Nanobody substitutions against a Synechococcales nucleotidyl transferase domain protein

A histidine near the end of a target helix sat at the center of this site, touched by both CDR1 and CDR3 of the starting nanobody. The target was a polymerase nucleotidyl transferase domain-containing protein from Synechococcales. All structures and binding outcomes here were computed, and none came from an assay.

Target sequence: MTSIPPPLVTREALRAFTQRLVEHLAPQKVILFGSQARGRARWDSDADILVVMPFEGSSFEQRLTMLQVGASSFPVDLLLCRPEAAAQRYDWGDPFIREALDHGEVLHG

Starting nanobody (VHH): QVQLVESGGGLVQAEGSLRLSCLVSGDVSELLNVGWYRQAPGKQREFVARILGFIITYYADSVRGRFTISKDNSKKTLYLQMGSLQPEDTAVYYCRLVYRGTYWGQGTQVTVSS

This is the structural model for those sequences.
Amino acid sequence: MTSIPPPLVTREALRAFTQRLVEHLAPQKVILFGSQARGRARWDSDADILVVMPFEGSSFEQRLTMLQVGASSFPVDLLLCRPEAAAQRYDWGDPFIREALDHGEVLHG
Amino acid sequence: QVQLVESGGGLVQAEGSLRLSCLVSGDVSELLNVGWYRQAPGKQREFVARILGFIITYYADSVRGRFTISKDNSKKTLYLQMGSLQPEDTAVYYCRLVYRGTYWGQGTQVTVSS
């Protein structure tokens, strides 16, 4: 009855986005998590991406920079974390950090 | 294969101005993570100013309001306009690029006399 459109997020697009981040920003880790990584994404699902890197200034400005630099053609939801904060939140049991680090698909790092 | 060359340093009196330039050569198309750092004798290198992405700038508190960072992507050149210079600004100034690794220039000496 209904056909499902092709996915907005592809592995080729994720690799291109990740490559631009690595080239210009040198993140420590880039990890796909959420429905895309679990294989349960709808055709229109966002990509949930954890980026672990040191940065100065606000998280908001850094996320804007990453979106500009990565130039994604697909919807992306960035979770940005400094390395020390990632370790701390993991130890606290933060469900998003643990899902990403324990079960995510590593794109870089 | 990527090289950074600073120029524009020199000796200037307190309250004077200088403009530093950093020419980037090699296989790089965009200057999306560039900045200036400085190192005074016997001290560690410290952050001065940075451009991230296309327009977002950051400054060390000690230079905010006196220094202005800018770039010209078409000329592959990074600039630092330094005003209201004080003896404490005396240092070797280095430009930095992040693009498939981290690259530094060889530095240019800025000396501010009282």

Numbering ran sequentially along each chain, not by an antibody scheme. The binder's CDR1 and CDR3 gathered around target R20, E23 and H24, while CDR2 lay along a second helix bearing E61, T65 and Q68. Each mutant was made from, and compared with, the baseline, meaning the best design up to that point.

1. The substitution was I to E at position 56 in CDR2, where isoleucine had rested against target E61. In silico, affinity declined relative to the baseline. The mutant had no reliable pose, but repulsion between the new carboxylate and E61 was a plausible cause.

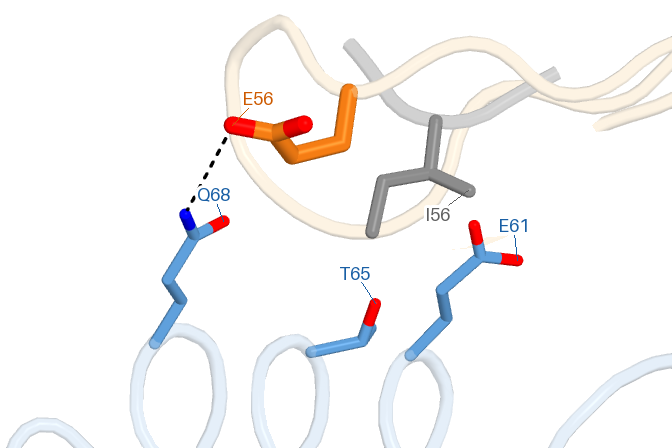
I to E at binder position 56, with the old side chain gray, the new one orange, and target E61, T65 and Q68 blue. Here and below, any dashes link polar atoms that lie close in one sampled model; the text follows the consensus of the predictions, so the two can differ.

2. This mutant combined L to H at position 52 with I to H at position 56, replacing side chains that had touched target T65 and E61, respectively. In this model, the pair appeared to leave the binder far worse at binding. No dependable placement emerged. Polar rings may have fitted poorly where aliphatic groups had been, though neither substitution was tested alone.

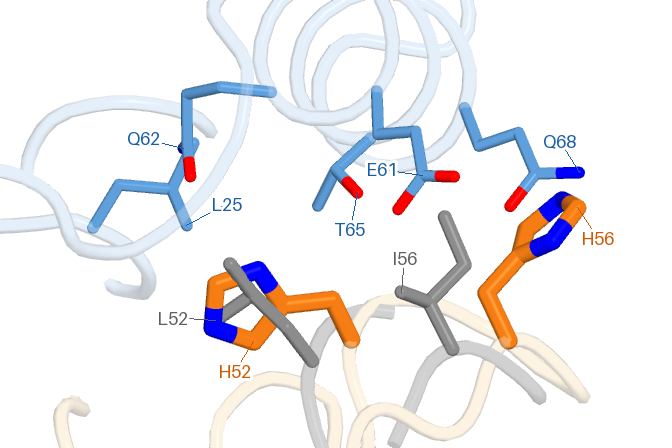
L to H at position 52 and I to H at position 56, with target E61, Q62 and T65.

3. Y to R at position 99 replaced a CDR3 ring that had lain against target E23 and H24. Introducing it greatly decreased predicted affinity. The complex could not be modelled with confidence, perhaps because flexible arginine lacked the broad packing face of tyrosine.

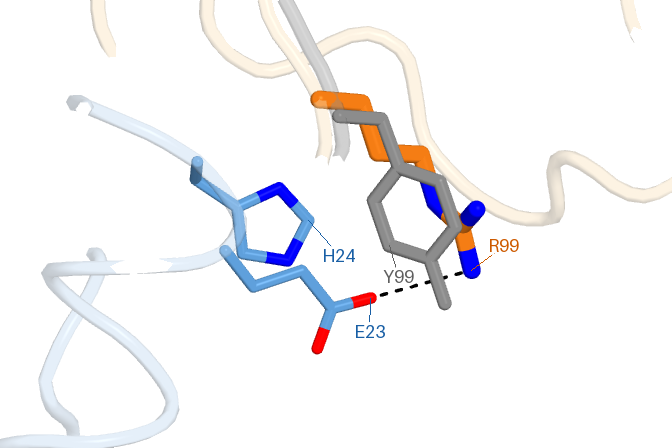
Y to R at position 99, with target E23 and H24.

4. F to Y at position 54 came with Y to R at position 58. Binder F54 had packed against target Q68, and Y58 had hydrogen-bonded to target E61. Computed affinity improved, and this mutant became the baseline. Y54 kept the Q68 contact, R58 formed a salt bridge with target E56, and binder R50 gained a hydrogen bond to the E56 backbone. Charge pairing with this loop may have helped, but the two substitutions' effects could not be separated.

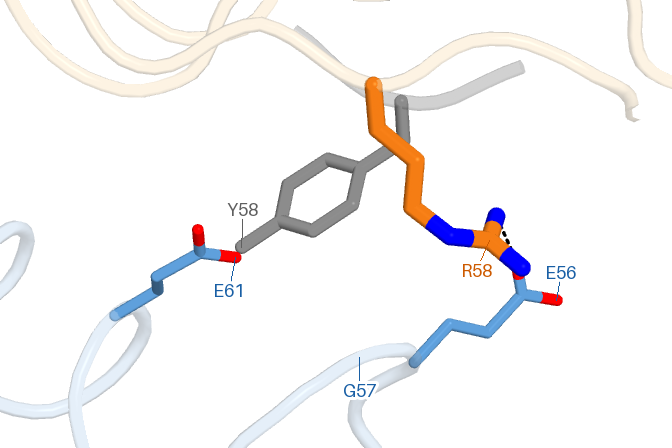
Y to R at position 58, with target E56, G57 and E61.

5. I to T at position 56 shortened a side chain that now touched target E61 and L64. In this model, the binder appeared no better or worse at binding, so the baseline stayed. T56 only grazed target T65, and binder R50 lost its hydrogen bond. The tie suggested that isoleucine's hydrophobic bulk was dispensable.

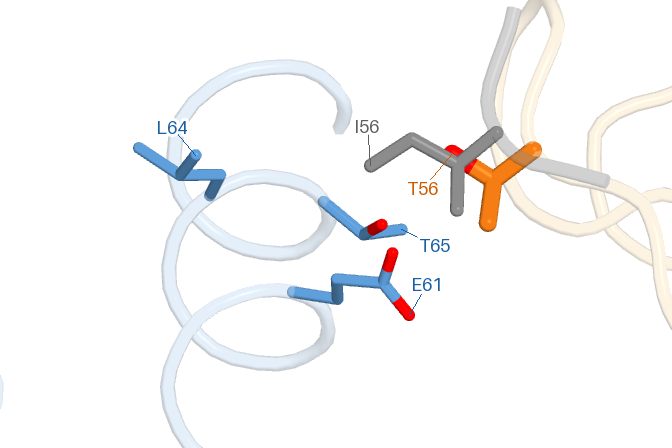
I to T at position 56, with target E61, L64 and T65.

6. N to D at position 33 altered a CDR1 residue that had hydrogen-bonded to the backbone of target H24. Introducing it decreased predicted affinity. D33 scarcely reached target H24 and L25. Binder V98 gained packing against L25, but R50 lost its hydrogen bond and I56 its contact with target L64. Aspartate probably failed to replace the amide as a hydrogen-bond donor.

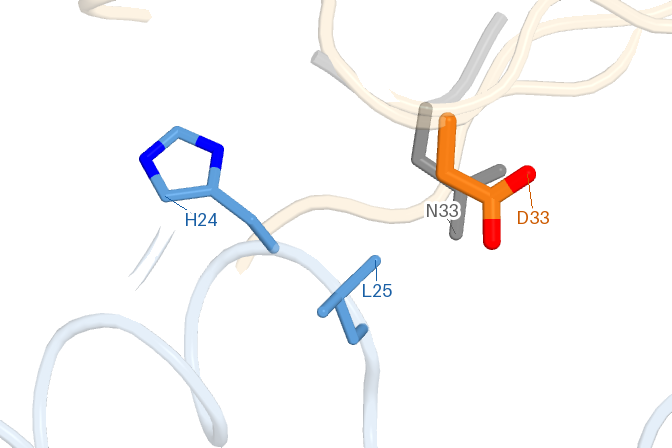
N to D at position 33, with target H24 and L25.

7. G to S at position 53 added a side chain where glycine had lightly brushed target T65, Q68 and V69. In silico, affinity fell far below the baseline's, and the pose was uncertain. Serine may have crowded the helix or disturbed a loop shape that depended on glycine.

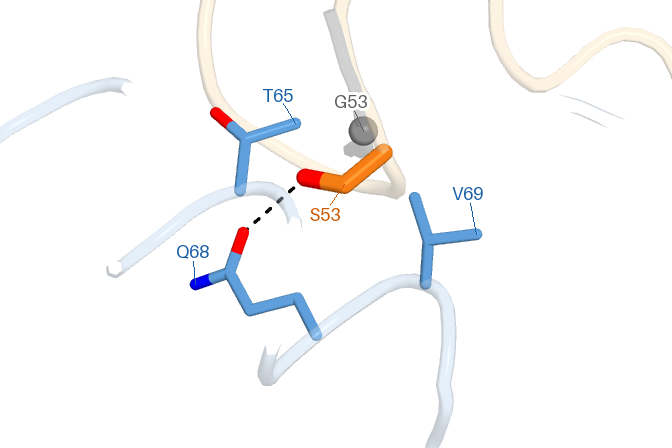
G to S at position 53, with target T65, Q68 and V69.

8. N to Y at position 33 exchanged the amide bonded to the target's H24 backbone for an aromatic ring. The modelled binder appeared much worse at binding and found no convincing pose. As with aspartate, the backbone bond was probably lost, and the ring may also have been too large.

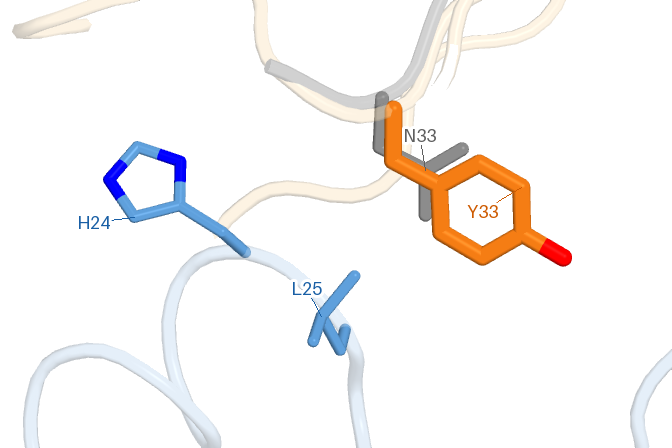
N to Y at position 33, with target H24 and L25.

9. L to Q at position 32 was paired with Y to Q at position 99. The leucine had contacted target H24 and V69, and the tyrosine target E23 and H24. Introducing both sharply decreased predicted affinity. No trustworthy pose remained. Packing around H24 plausibly suffered, although the share due to each glutamine was unknown.

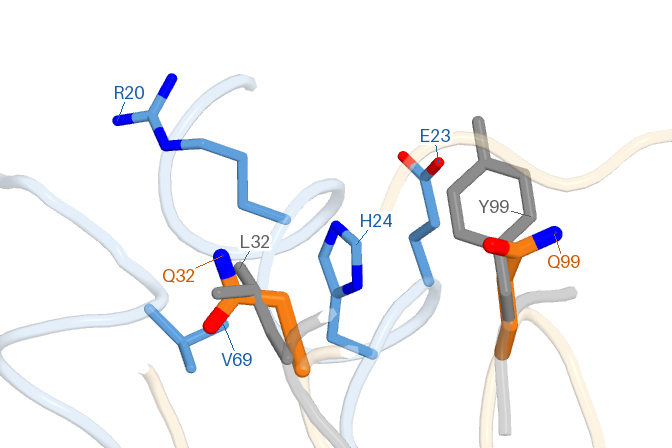
L to Q at position 32 and Y to Q at position 99, with target R20, E23, H24 and V69.

10. This mutant carried R to N at position 58 and Y to L at position 99. The arginine had paired with target E56, and the tyrosine had covered target E23 and H24. Computed affinity declined relative to the baseline. N58 made no consistent contact, L99 only skimmed E23 and H24, and binder R50 lost its hydrogen bond. Both new side chains seemed too short, and either could have caused the decline.

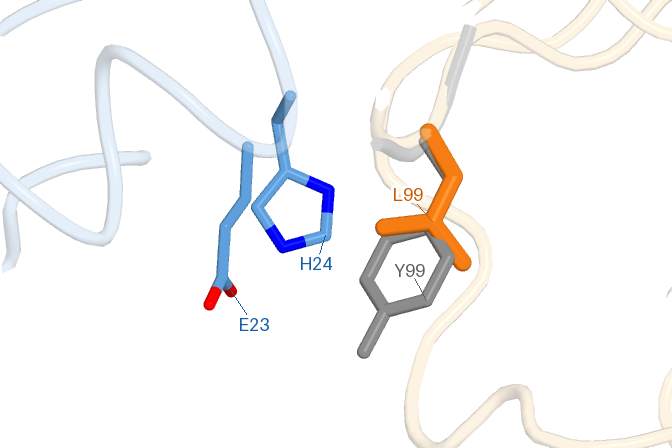
Y to L at position 99, with target E23 and H24.

11. L to R at position 32 put a charge where leucine had nestled against target H24 and V69. In this model, the binder appeared far worse at binding, with no reliable placement. A long cation probably suited neither this partly nonpolar spot nor the nearby target R20.

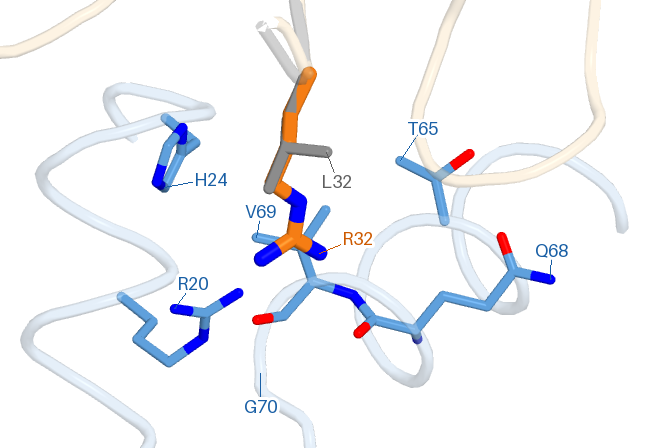
L to R at position 32, laid onto the earlier design's pose, with target R20, H24 and V69.

12. L to N at position 32 placed a small amide at the same contact with target H24 and V69. Introducing it lowered predicted affinity. N32 still packed against both and added a hydrogen bond to H24, while binder R50 lost its bond to target E56 and I56 its contact with target L64. The new bond apparently did not repay the cost of burying a polar group.

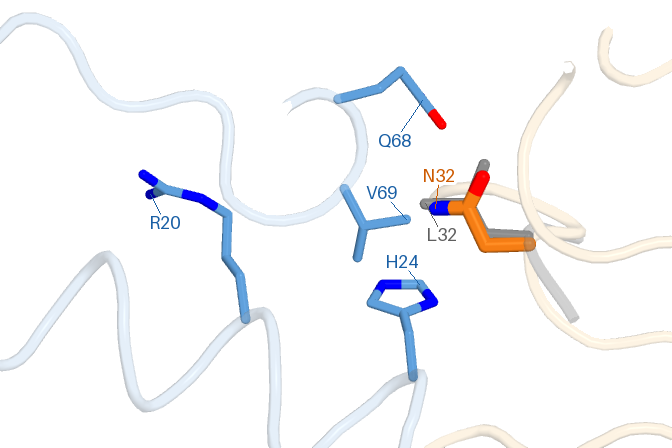
L to N at position 32, with target R20, H24, Q68 and V69.

13. E to S at position 30 changed the CDR1 residue that had formed a salt bridge with target R20. In silico, affinity dropped below the baseline's. S30 made only glancing contact with target H24. Binder Y54 gained a backbone hydrogen bond with target Q68, and I56 gained packing against target T65, but these seemingly did not offset the missing charge pair.

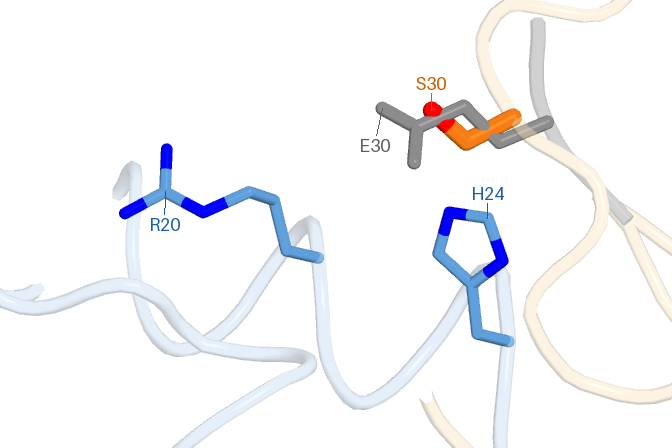
E to S at position 30, with target R20 and H24.

14. V to F at position 98 enlarged a CDR3 residue that had only just reached target E23, H24 and A26. In this model, the binder appeared better at binding, and the mutant became the baseline. F98 packed against those same residues, although binder I56 lost contact with target L64. The ring likely filled space that valine had left open.

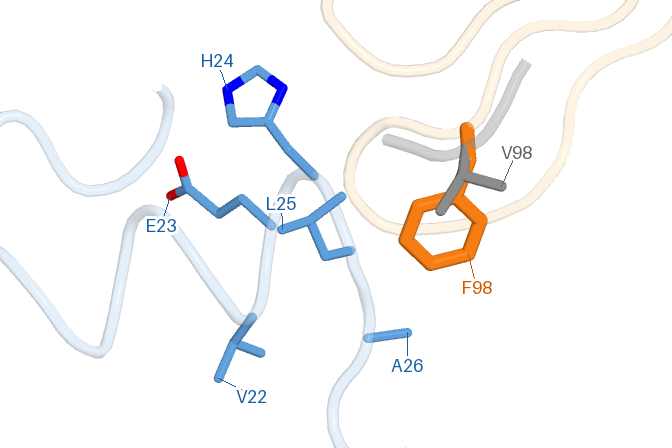
V to F at position 98, with target E23, H24 and A26.

15. I to N at position 56 put an amide where isoleucine had leaned on target E61. Introducing it increased predicted affinity, and it was carried into the baseline. N56 hydrogen-bonded to target T65. Asparagine seemed to have the reach and geometry for a bond that threonine had not made.

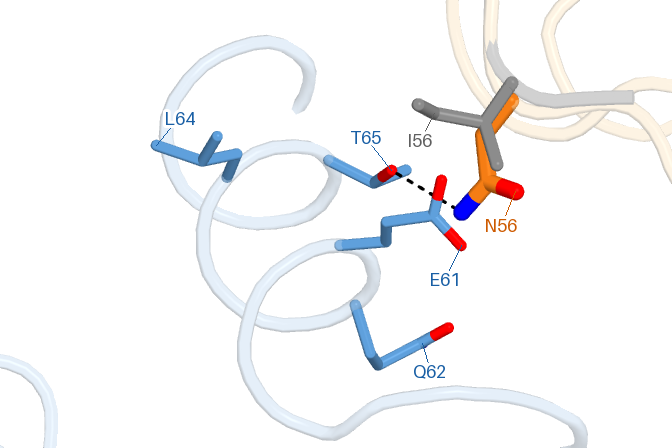
I to N at position 56, with target E61, L64 and T65.

16. Y to Q at position 99 accompanied R to Y at position 100. Binder Y99 had packed against target E23 and H24, while R100 had held E23 through packing, a salt bridge and a backbone-to-backbone hydrogen bond. Computed affinity declined steeply from the baseline, and the pose was unresolved. CDR3 probably lost its hold on this helix end, though neither substitution could be blamed alone.

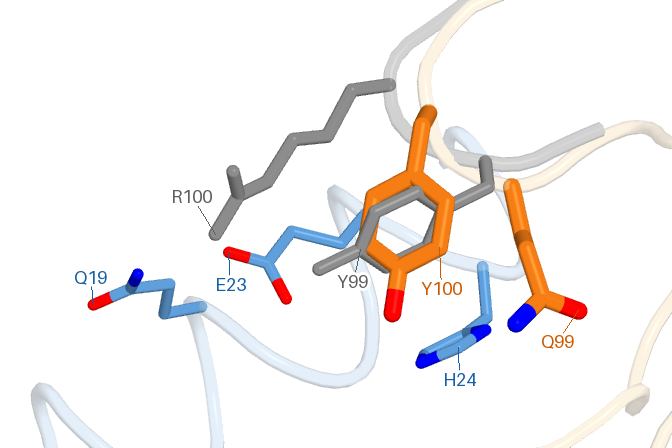
Y to Q at position 99 and R to Y at position 100, laid onto the earlier design's pose, with target Q19, E23 and H24.

17. N to D at position 56 swapped the amide bonded to target T65 for a similarly shaped carboxylate. The modelled binder appeared worse at binding. D56 still hydrogen-bonded to T65, so the contacts did not explain the decline. Repulsion from target E61 would fit both this result and the earlier one with glutamate.

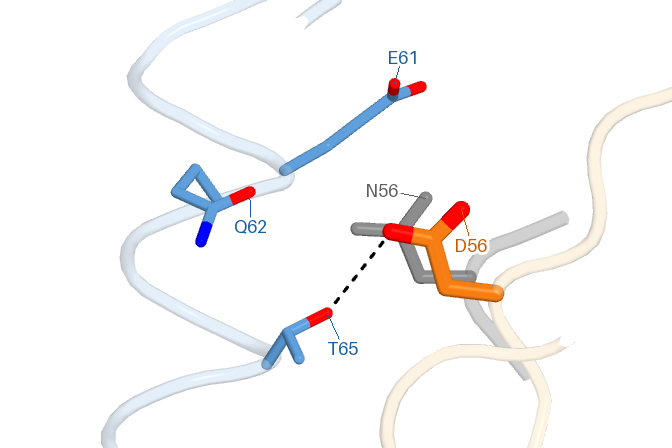
N to D at position 56, with target E61, Q62 and T65.

18. R to T at position 50 was combined with F to W at position 98. Binder R50 by now only brushed target E56, while F98 sat against target E23, H24 and A26. Introducing the pair greatly decreased predicted affinity and left no credible pose. Tryptophan may have been too bulky, or the arginine's charge may have mattered despite its light contact.

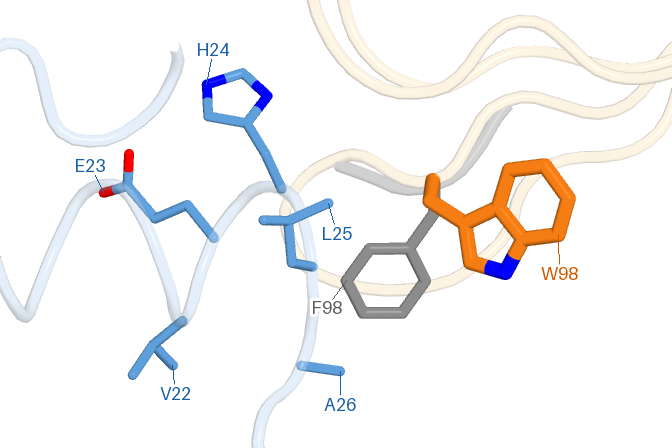
F to W at position 98, laid onto the earlier design's pose, with target E23, H24 and A26.

The best design overall was mutant 15, which was predicted to bind far better than the start and had a confidently modelled interface. It carried F to Y at position 54, I to N at position 56, Y to R at position 58 and V to F at position 98.

Final nanobody: QVQLVESGGGLVQAEGSLRLSCLVSGDVSELLNVGWYRQAPGKQREFVARILGYINTRYADSVRGRFTISKDNSKKTLYLQMGSLQPEDTAVYYCRLFYRGTYWGQGTQVTVSS

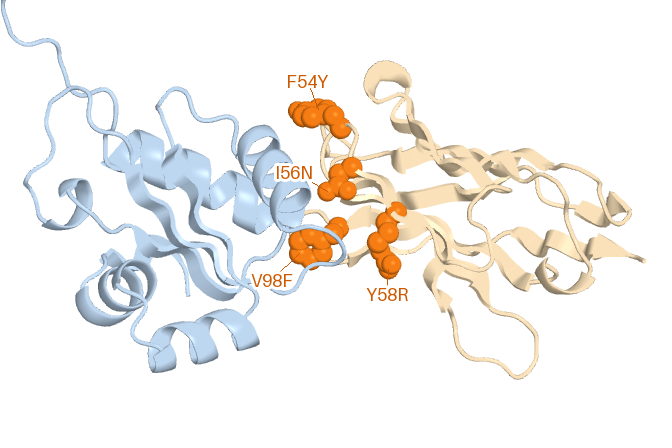
The whole final complex, with the target pale blue, the binder pale orange, and side chains that differ from the start as orange spheres.

The predictions favored a binder that surrounded target H24 with nonpolar and aromatic side chains: leucine at position 32, phenylalanine at 98 and tyrosine at 99. Asparagine at 33 secured the H24 backbone. Complementary charges flanked this core, with binder E30 meeting target R20 and binder R100 meeting target E23, although R100 was never varied alone. Along the second helix, the preferred CDR2 had glycine at 53, a neutral amide at 56 for target T65, and an aromatic ring at 54 against target Q68. Arginine at 58, favored jointly with Y54, ended up packing against target E56 rather than forming a salt bridge.

The predictions disfavored acidic residues at binder position 56, polar or charged replacements at 32, aspartate or tyrosine at 33, serine at 30 or 53, and giving up the ring at 99. They rewarded fuller packing near the histidine, while an added hydrogen bond was not enough where it displaced a hydrophobic side chain from that core.